The target is an archaeal HTH dtxR-type domain-containing protein, possibly a single domain of it.

Target sequence: MRKAKDYLLTIYTLQRKYKVARVRDVANYLGLTKAAVTITVKGLVRRGLVKHERYSYIELTPQGESLAVPLYTSAQRLAAIFRELGMSSAIARSTAEYIVVSAPGNVLSQFLTALEAFKKGG

Starting nanobody, numbered sequentially along the chain: QVQLQESGGGLVQAGGSLRLSCAVSGITFSDAIMYWYRQAPGKQRELVAIISTNGSTYYADSAKGRFTISRDNTKNTVYLQMDNLKPEDTAVYYCNALNVDDDYWGQGTQVTVSS

Co-folded model of the target and the binder:
């Protein structure tokens, strides 16, 4: 699931920023080859999480969005906290995304709750 | 201790109906995408239907118009209503739960449709 989280989050992010997500754009964002991205996207298509026809952009299905949106929201919340703590926008974003795709959902939820409580108390 | 327990399979004559159930415990059911897959002897496992966390559905072409996936979040249960069954629907049917962390499978329930 960590690999799928990376891809779902990235596809959603690119769609919000540029309206479309292409294999090339995902590859550039994740620092991977287009071949590696194509293999993983085919797996996501088989699970009904994305649609991708050859020479076309990648689209999230409703079920793919149901996984991607919470990841995106958590990354935005965490990046905002990191910026308030003094991190640059670029580092805040990359660090937040890394944590969101790496942590189990229950760990991430408790972490965000604790950080928000600490910030409020401080 | 995630458990997916399918039930409701059995033998039915062509044209008949069955309702499969899958009871899920050990995860937050409302956060899971629920799938039905099936595998006939000598064939690869194939997708039958998906129901998302918000209730949106998807059906494979073989299932459209005959099968209905639904979920009851108060009972932590996903259903597959199968109508107008055909001998080619004979397979083991698997429940599958997917969330952001994990991918859980049931043991399967046999559906046999006699001609």
């Amino acid at each position: 699931m960590r690999k799928a989280k990376d891809y779902l989050l990235t596809i959603y992010t690119l769609q919000r920023k540029y309206k479309v997500a292409r294999v090339r754009d995902v590859a550039n964002y994740l620092g991977l080859t287009k071949a590696a991205v194509t293999i993983t996207v085919k797996g996501l298509v088989r699970r009904g999480l994305v649609k991708h026809e050859r020479y076309s952009y990648i689209e999230l299905t409703p079920q793919g969005e149901s996984l991607a949106v919470p990841l995106y929201t958590s990354a935005q919340r965490l990046a905002a906290i990191f910026r308030e703590l003094g991190m640059s926008s670029a580092i805040a974003r990359s660090t937040a995304e890394y944590i969101v795709v790496s942590a189990p959902g229950n760990v991430l939820s408790q972490f965000l709750t604790a950080l928000e409580a600490f910030k409020k108390g401080g | 201790q995630v458990q997916l327990q399918e039930s409701g399979g059995g033998l039915v004559q062509a044209g008949g109906s069955l309702r499969l159930s899958c009871a899920v415990s050990g995860i937050t059911f409302s956060d899971a995408i629920m799938y039905w897959y099936r595998q006939a002897p000598g064939k690869q496992r194939e997708l039958v239907a998906i129901i998302s966390t918000n209730g949106s559905t998807y059906y494979a072409d073989s299932a459209k118009g005959r099968f209905t996936i639904s979920r009851d979040n108060t009972k932590n249960t996903v259903y597959l209503q199968m109508d107008n069954l055909k001998p080619e629907d004979t397979a083991v049917y698997y429940c599958n739960a997917l969330n952001v962390d994990d991918d859980y499978w049931g043991q399967g329930t046999q559906v046999t449709v006699s001609s």

Nothing here was measured: the structures and all effects on binding are computed predictions.

The first design made the change D101E in the binder's CDR3, and it underperformed the starting nanobody in silico by a wide margin. D101 had formed a salt bridge with target K5, rested against target P104 and hydrogen-bonded to the backbone of target G105. With glutamate, the binder could not be placed reliably. The charge was preserved, so the extra methylene probably carried the carboxylate beyond the spot where it could reach both lysine and backbone.

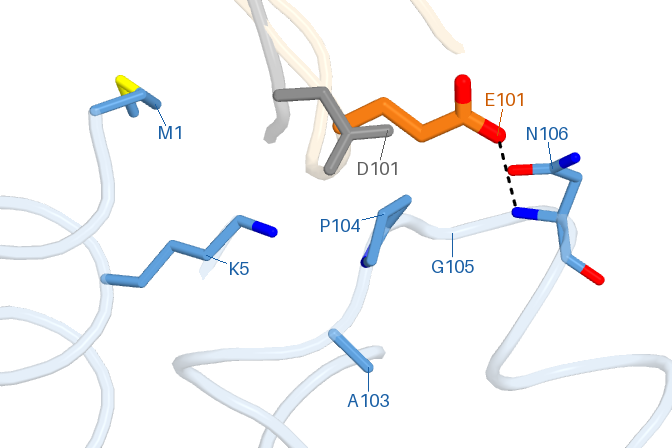
D101E near target K5, P104 and G105, with the old side chain in gray, the new one in orange and target residues in blue. Here and below, any dashes link polar atoms that lie close in one sampled model; some don't hold up in repeat predictions, and the text doesn't count them.

D103S, further along CDR3, had a strongly negative predicted effect. The aspartate had been paired with R47, on a target helix, and the serine design had no dependable binding mode. Serine can hydrogen-bond, but it is shorter and neutral, and likely a poor substitute for a carboxylate facing arginine.

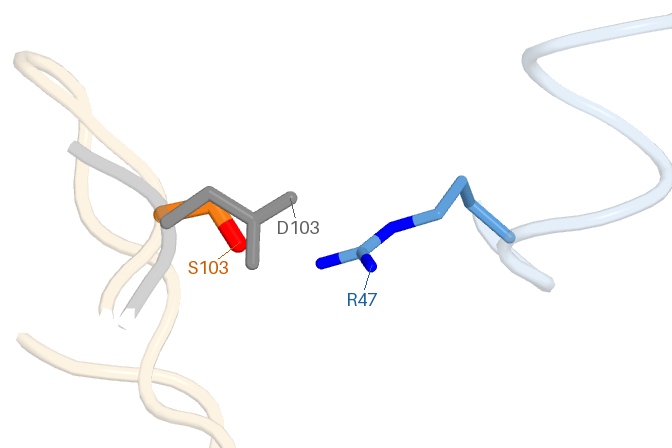
D103S beside target R47.

In CDR1, I33Y was predicted to destabilize the complex severely. I33 had lain against target Q63 and L67, a turn apart on one helix, whereas the tyrosine design found no convincing position on the target. I suspect the aromatic ring needed more room than this helix face allowed.

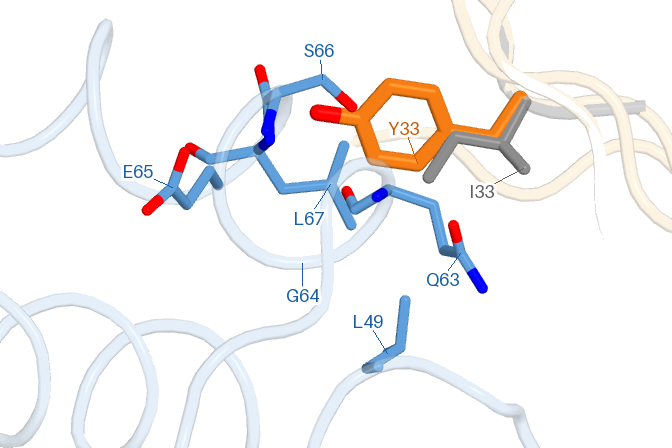
I33Y laid onto the earlier design's pose, near target Q63, S66 and L67.

Predicted affinity was far lower with N96M. The binder's N96, at the base of CDR3, had hydrogen-bonded to target R47; after the change, the arrangement of the complex became uncertain. An amide oxygen is a good acceptor for a guanidinium group, and the longer, mostly nonpolar methionine presumably could not fill that role.

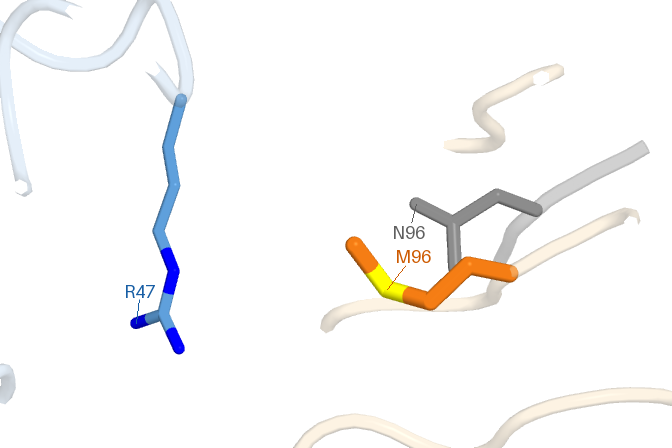
N96M beside target R47.

The next design, carrying D102N in CDR3, outperformed the starting nanobody in silico and became the incumbent. Both aspartate and asparagine only grazed target M1, so the contacts did not explain the gain. The change removed a negative charge from a run of acidic binder residues while keeping nearly the same shape, which may have eased repulsion within the loop.

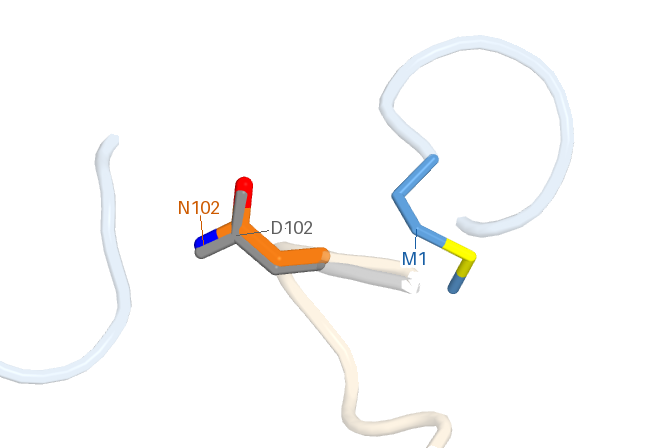
D102N near target M1.

On that background, D103I had a large negative predicted effect. The salt bridge from binder D103 to target R47 was no longer possible, and no trustworthy complex emerged. Hydrophobic isoleucine fared like polar serine, suggesting that what both lacked was the negative charge.

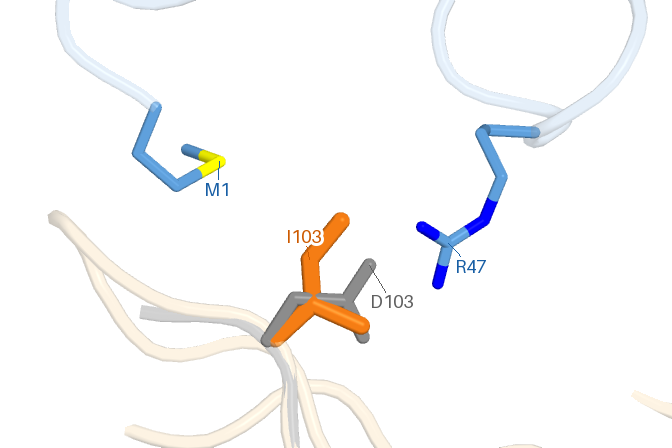
D103I laid onto the earlier design's pose, near target M1 and R47.

With D103E, predicted affinity was lower than the incumbent's. Glutamate retained the salt bridge to target R47, and the loss was smaller than with either neutral replacement. Charge therefore seemed to be the main requirement here, with length also counting: the longer side chain may have reached the arginine in a less comfortable conformation.

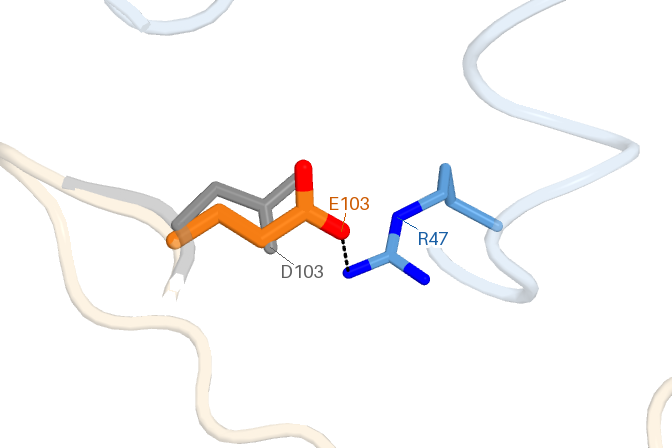
D103E beside target R47.

D101T underperformed the incumbent heavily in silico. Where the binder's aspartate had engaged target K5, P104 and G105, threonine left the model without a reliable complex. Glutamate had offered the charge at the wrong length, and threonine was compact but uncharged. Together they implied that this site needed a carboxylate at the reach of aspartate.

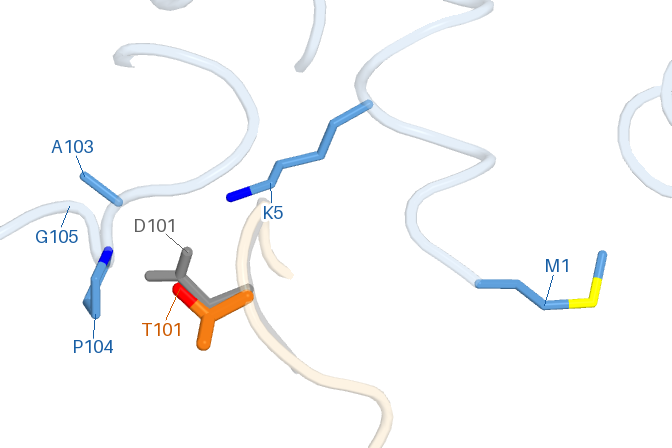
D101T near target K5, P104 and G105.

The CDR2 change I50L was predicted to destabilize the complex. Leucine leaned on target Q63 just as isoleucine had, so no lost partner accounted for the result. The two are isomers, and moving the branch point outward may have spoiled the local fit, or given up the preference of a beta-branched residue for a strand.

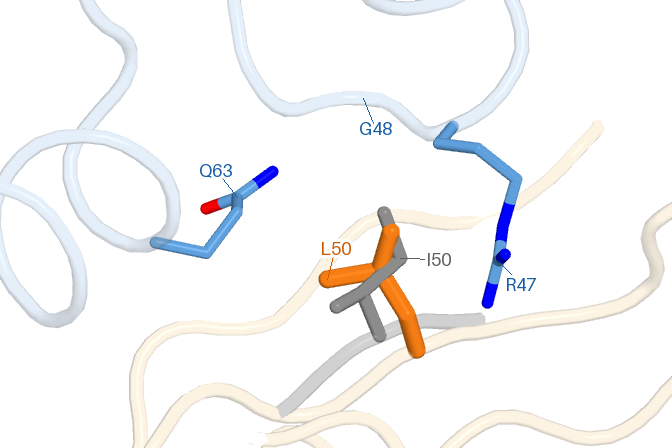
I50L near target R47, G48 and Q63.

For N99I, the predicted effect was sharply negative. The binder's N99 had only brushed target M1 and L67, yet the isoleucine design could not be docked with any certainty. Such faint contacts hardly explained so large a loss. Asparagine tolerates turn geometries that isoleucine resists, so its job may have been to shape CDR3 between L98 and V100, both of which lay against the target.

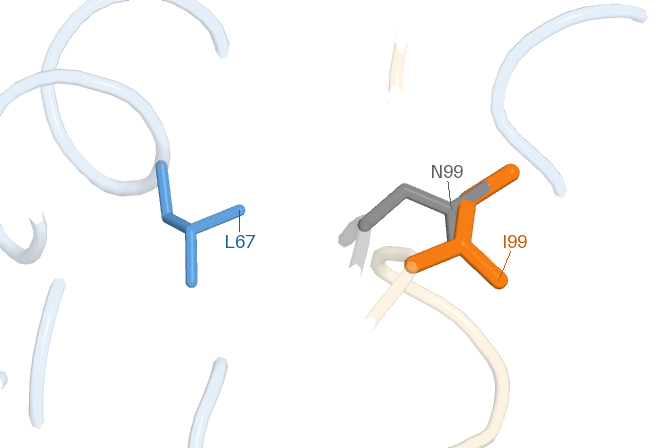
N99I near target L67.

V100W gave much lower predicted affinity than the incumbent. Tryptophan touched the same target residues as the binder's valine, namely K5, L67 and L71, but over in CDR2, T53 lost its contact with target S66. That distant loss suggested the bulky indole had been accommodated by shifting the binder, at a cost to the fit elsewhere.

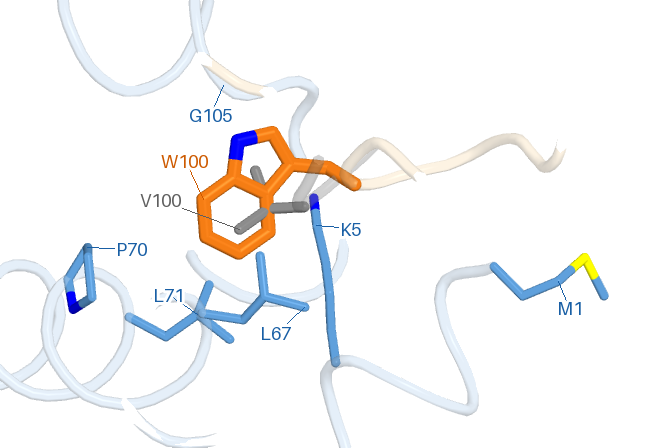
V100W among target K5, L67, P70 and L71.

L98G was predicted to be highly destabilizing to the complex. In the incumbent, this CDR3 leucine nestled against target M1, L49 and L67; with glycine, the binder had no well-defined placement. Deleting the side chain would uncover a hydrophobic patch and also make the loop more flexible, and either could have contributed.

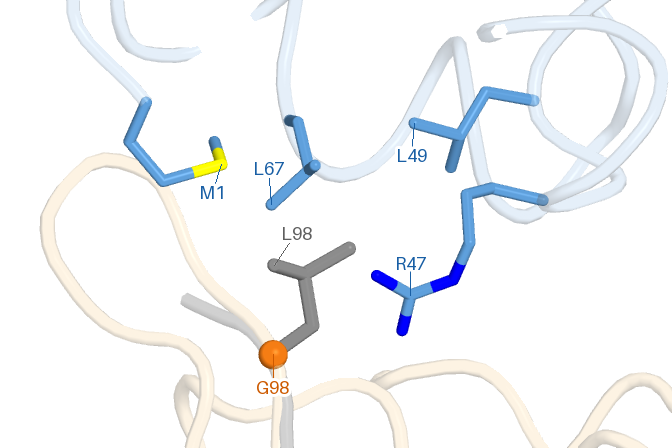
L98G laid onto the earlier design's pose, near target M1, L49 and L67.

V100I performed about as well as the incumbent in silico, and valine was kept. Isoleucine made the same contacts with target K5, L67 and L71. Set beside the tryptophan result, this suggested that the site had room for one more carbon on an aliphatic side chain, with no reward for it, but could not comfortably take a large ring system.

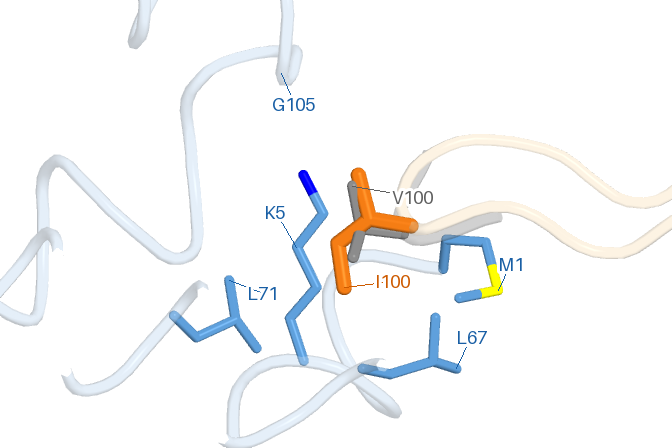
V100I among target K5, L67 and L71.

Back in CDR1, Y35R lowered predicted affinity substantially. The binder's Y35 had both lain against target R47 and hydrogen-bonded to its backbone, and the arginine design yielded no credible binding mode. The change removed the ring and the hydroxyl it held in place, and probably brought a positive charge close to another as well.

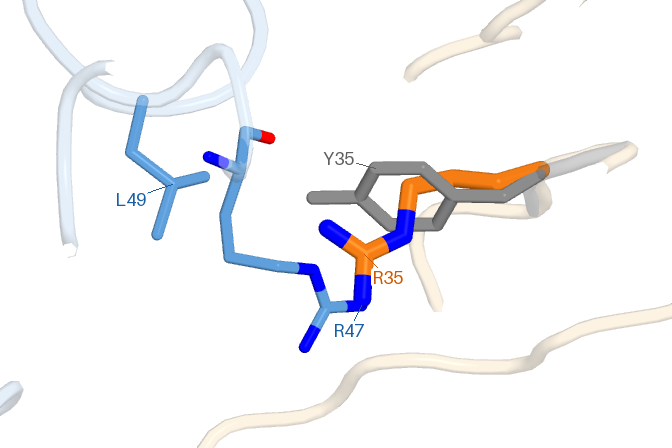
Y35R laid onto the earlier design's pose, near target R47 and L49.

The predicted effect of N54T, in CDR2, was positive, and this design replaced the incumbent, carrying D102N along with it. Neither asparagine nor threonine kept up any contact with the target, so the interface offered no direct explanation. An indirect effect on the loop bearing binder S52 and T53 was possible, but that remained a guess.

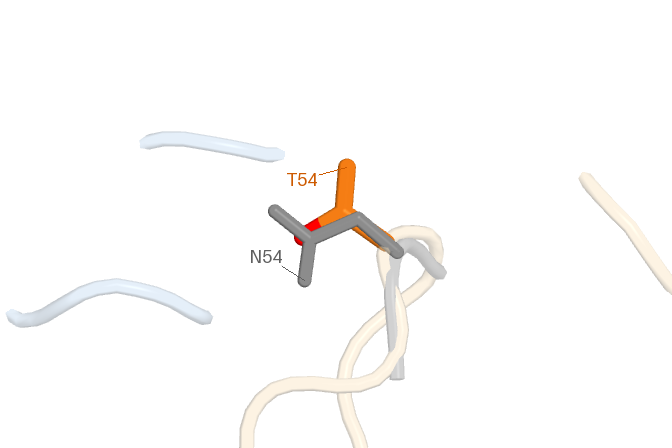
N54T, with no target residue close enough to be drawn.

Against the new incumbent, S52K underperformed markedly in silico. The binder's small serine had sat against target Q63, and with lysine the model could not settle on a complex. CDR2 approached the target helix closely here, so a long, charged side chain probably had nowhere suitable to go.

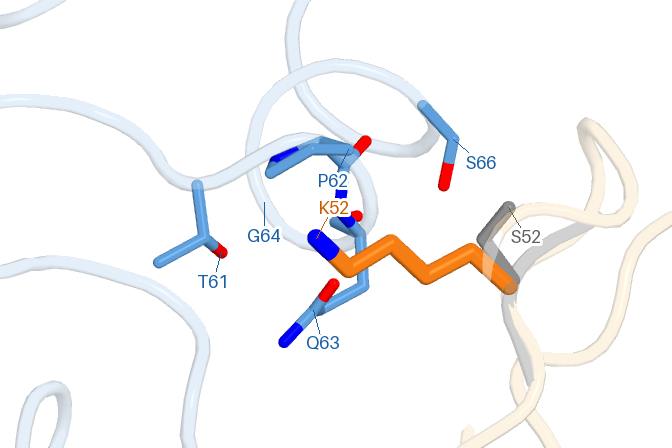
S52K laid onto the earlier design's pose, near target P62, Q63 and S66.

N99R was predicted to destabilize the complex considerably. The slight contacts of binder N99 with target M1 and L67 disappeared, and arginine found no lasting partner of its own. Again the contacts said little. With both a hydrophobic and a charged replacement costly, a role for asparagine in the conformation of CDR3 remained the simplest inference.

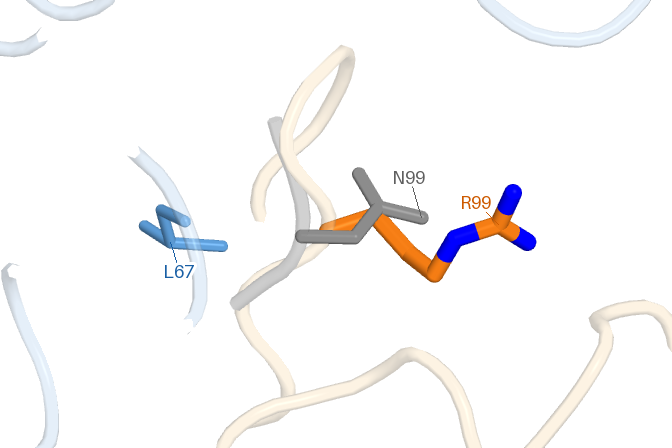
N99R near target L67.

Predicted affinity was higher with I33V, which joined D102N and N54T in the incumbent. The binder's valine kept the contacts isoleucine had made with target Q63 and L67 while being one carbon smaller. Given the tyrosine result, space seemed limited here, and the trimmed side chain may have let CDR1 sit more easily against the helix.

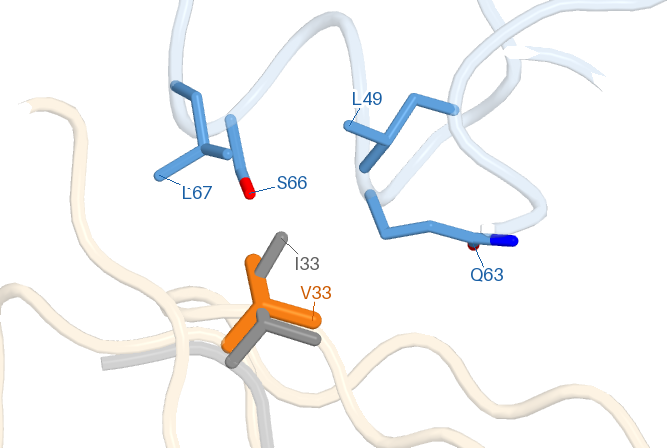
I33V near target Q63, S66 and L67.

Y35D had a severely negative predicted effect. The tyrosine's packing and backbone hydrogen bond with target R47 gave way to a complex that could not be modelled reliably. An acid near arginine might look attractive, but both charges had now been costly at this binder position. That pointed to the tyrosine's flat surface and the reach of its hydroxyl as the features that mattered.

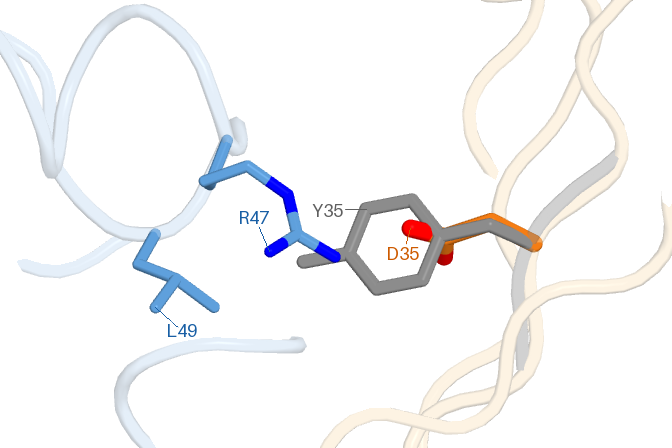
Y35D laid onto the earlier design's pose, near target R47 and L49.

The best design overall combined I33V, N54T and D102N. It outperformed the starting nanobody in silico by a large margin, and its interface was predicted with confidence. Most of the original contacts persisted. Binder T53 now also hydrogen-bonded to target S66, and binder L98 rested on target L49 but no longer on M1, though neither difference could be assigned to a particular change.

Final sequence: QVQLQESGGGLVQAGGSLRLSCAVSGITFSDAVMYWYRQAPGKQRELVAIISTTGSTYYADSAKGRFTISRDNTKNTVYLQMDNLKPEDTAVYYCNALNVDNDYWGQGTQVTVSS

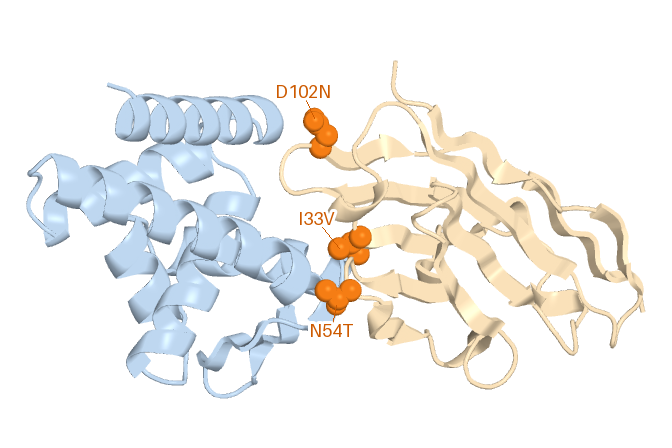
The whole final complex, with the target in pale blue, the binder in pale orange and the side chains that differ from the start as orange spheres.

Taken together, the predictions favored a binder that surrounded target R47 with well-matched partners: aspartate at 103 for the salt bridge, asparagine at 96 for a hydrogen bond, and tyrosine at 35 to pack against it and reach its backbone. Framework Y37 also hydrogen-bonded to that arginine, although it was never varied. A second anchor was the binder's aspartate at 101, set between target K5 and the backbone of G105. At both acidic positions, even glutamate was predicted to be worse.

Along the target helix bearing Q63, S66, L67 and L71, the predictions favored compact binder side chains: valine at 33, isoleucine at 50, serine at 52 and valine or isoleucine at 100, with the untested T53 meeting target S66. They also favored keeping leucine at 98 against target L49, and asparagine at 99 despite its scant contact. Threonine at 54 and asparagine at 102 were preferred for reasons the contacts did not reveal. The changes to avoid, by these predictions, were large aromatics at 33 or 100, lysine at 52, either charge in place of Y35, and any that stripped away the carboxylates at 101 and 103, the amide at 96 or the side chain at 98.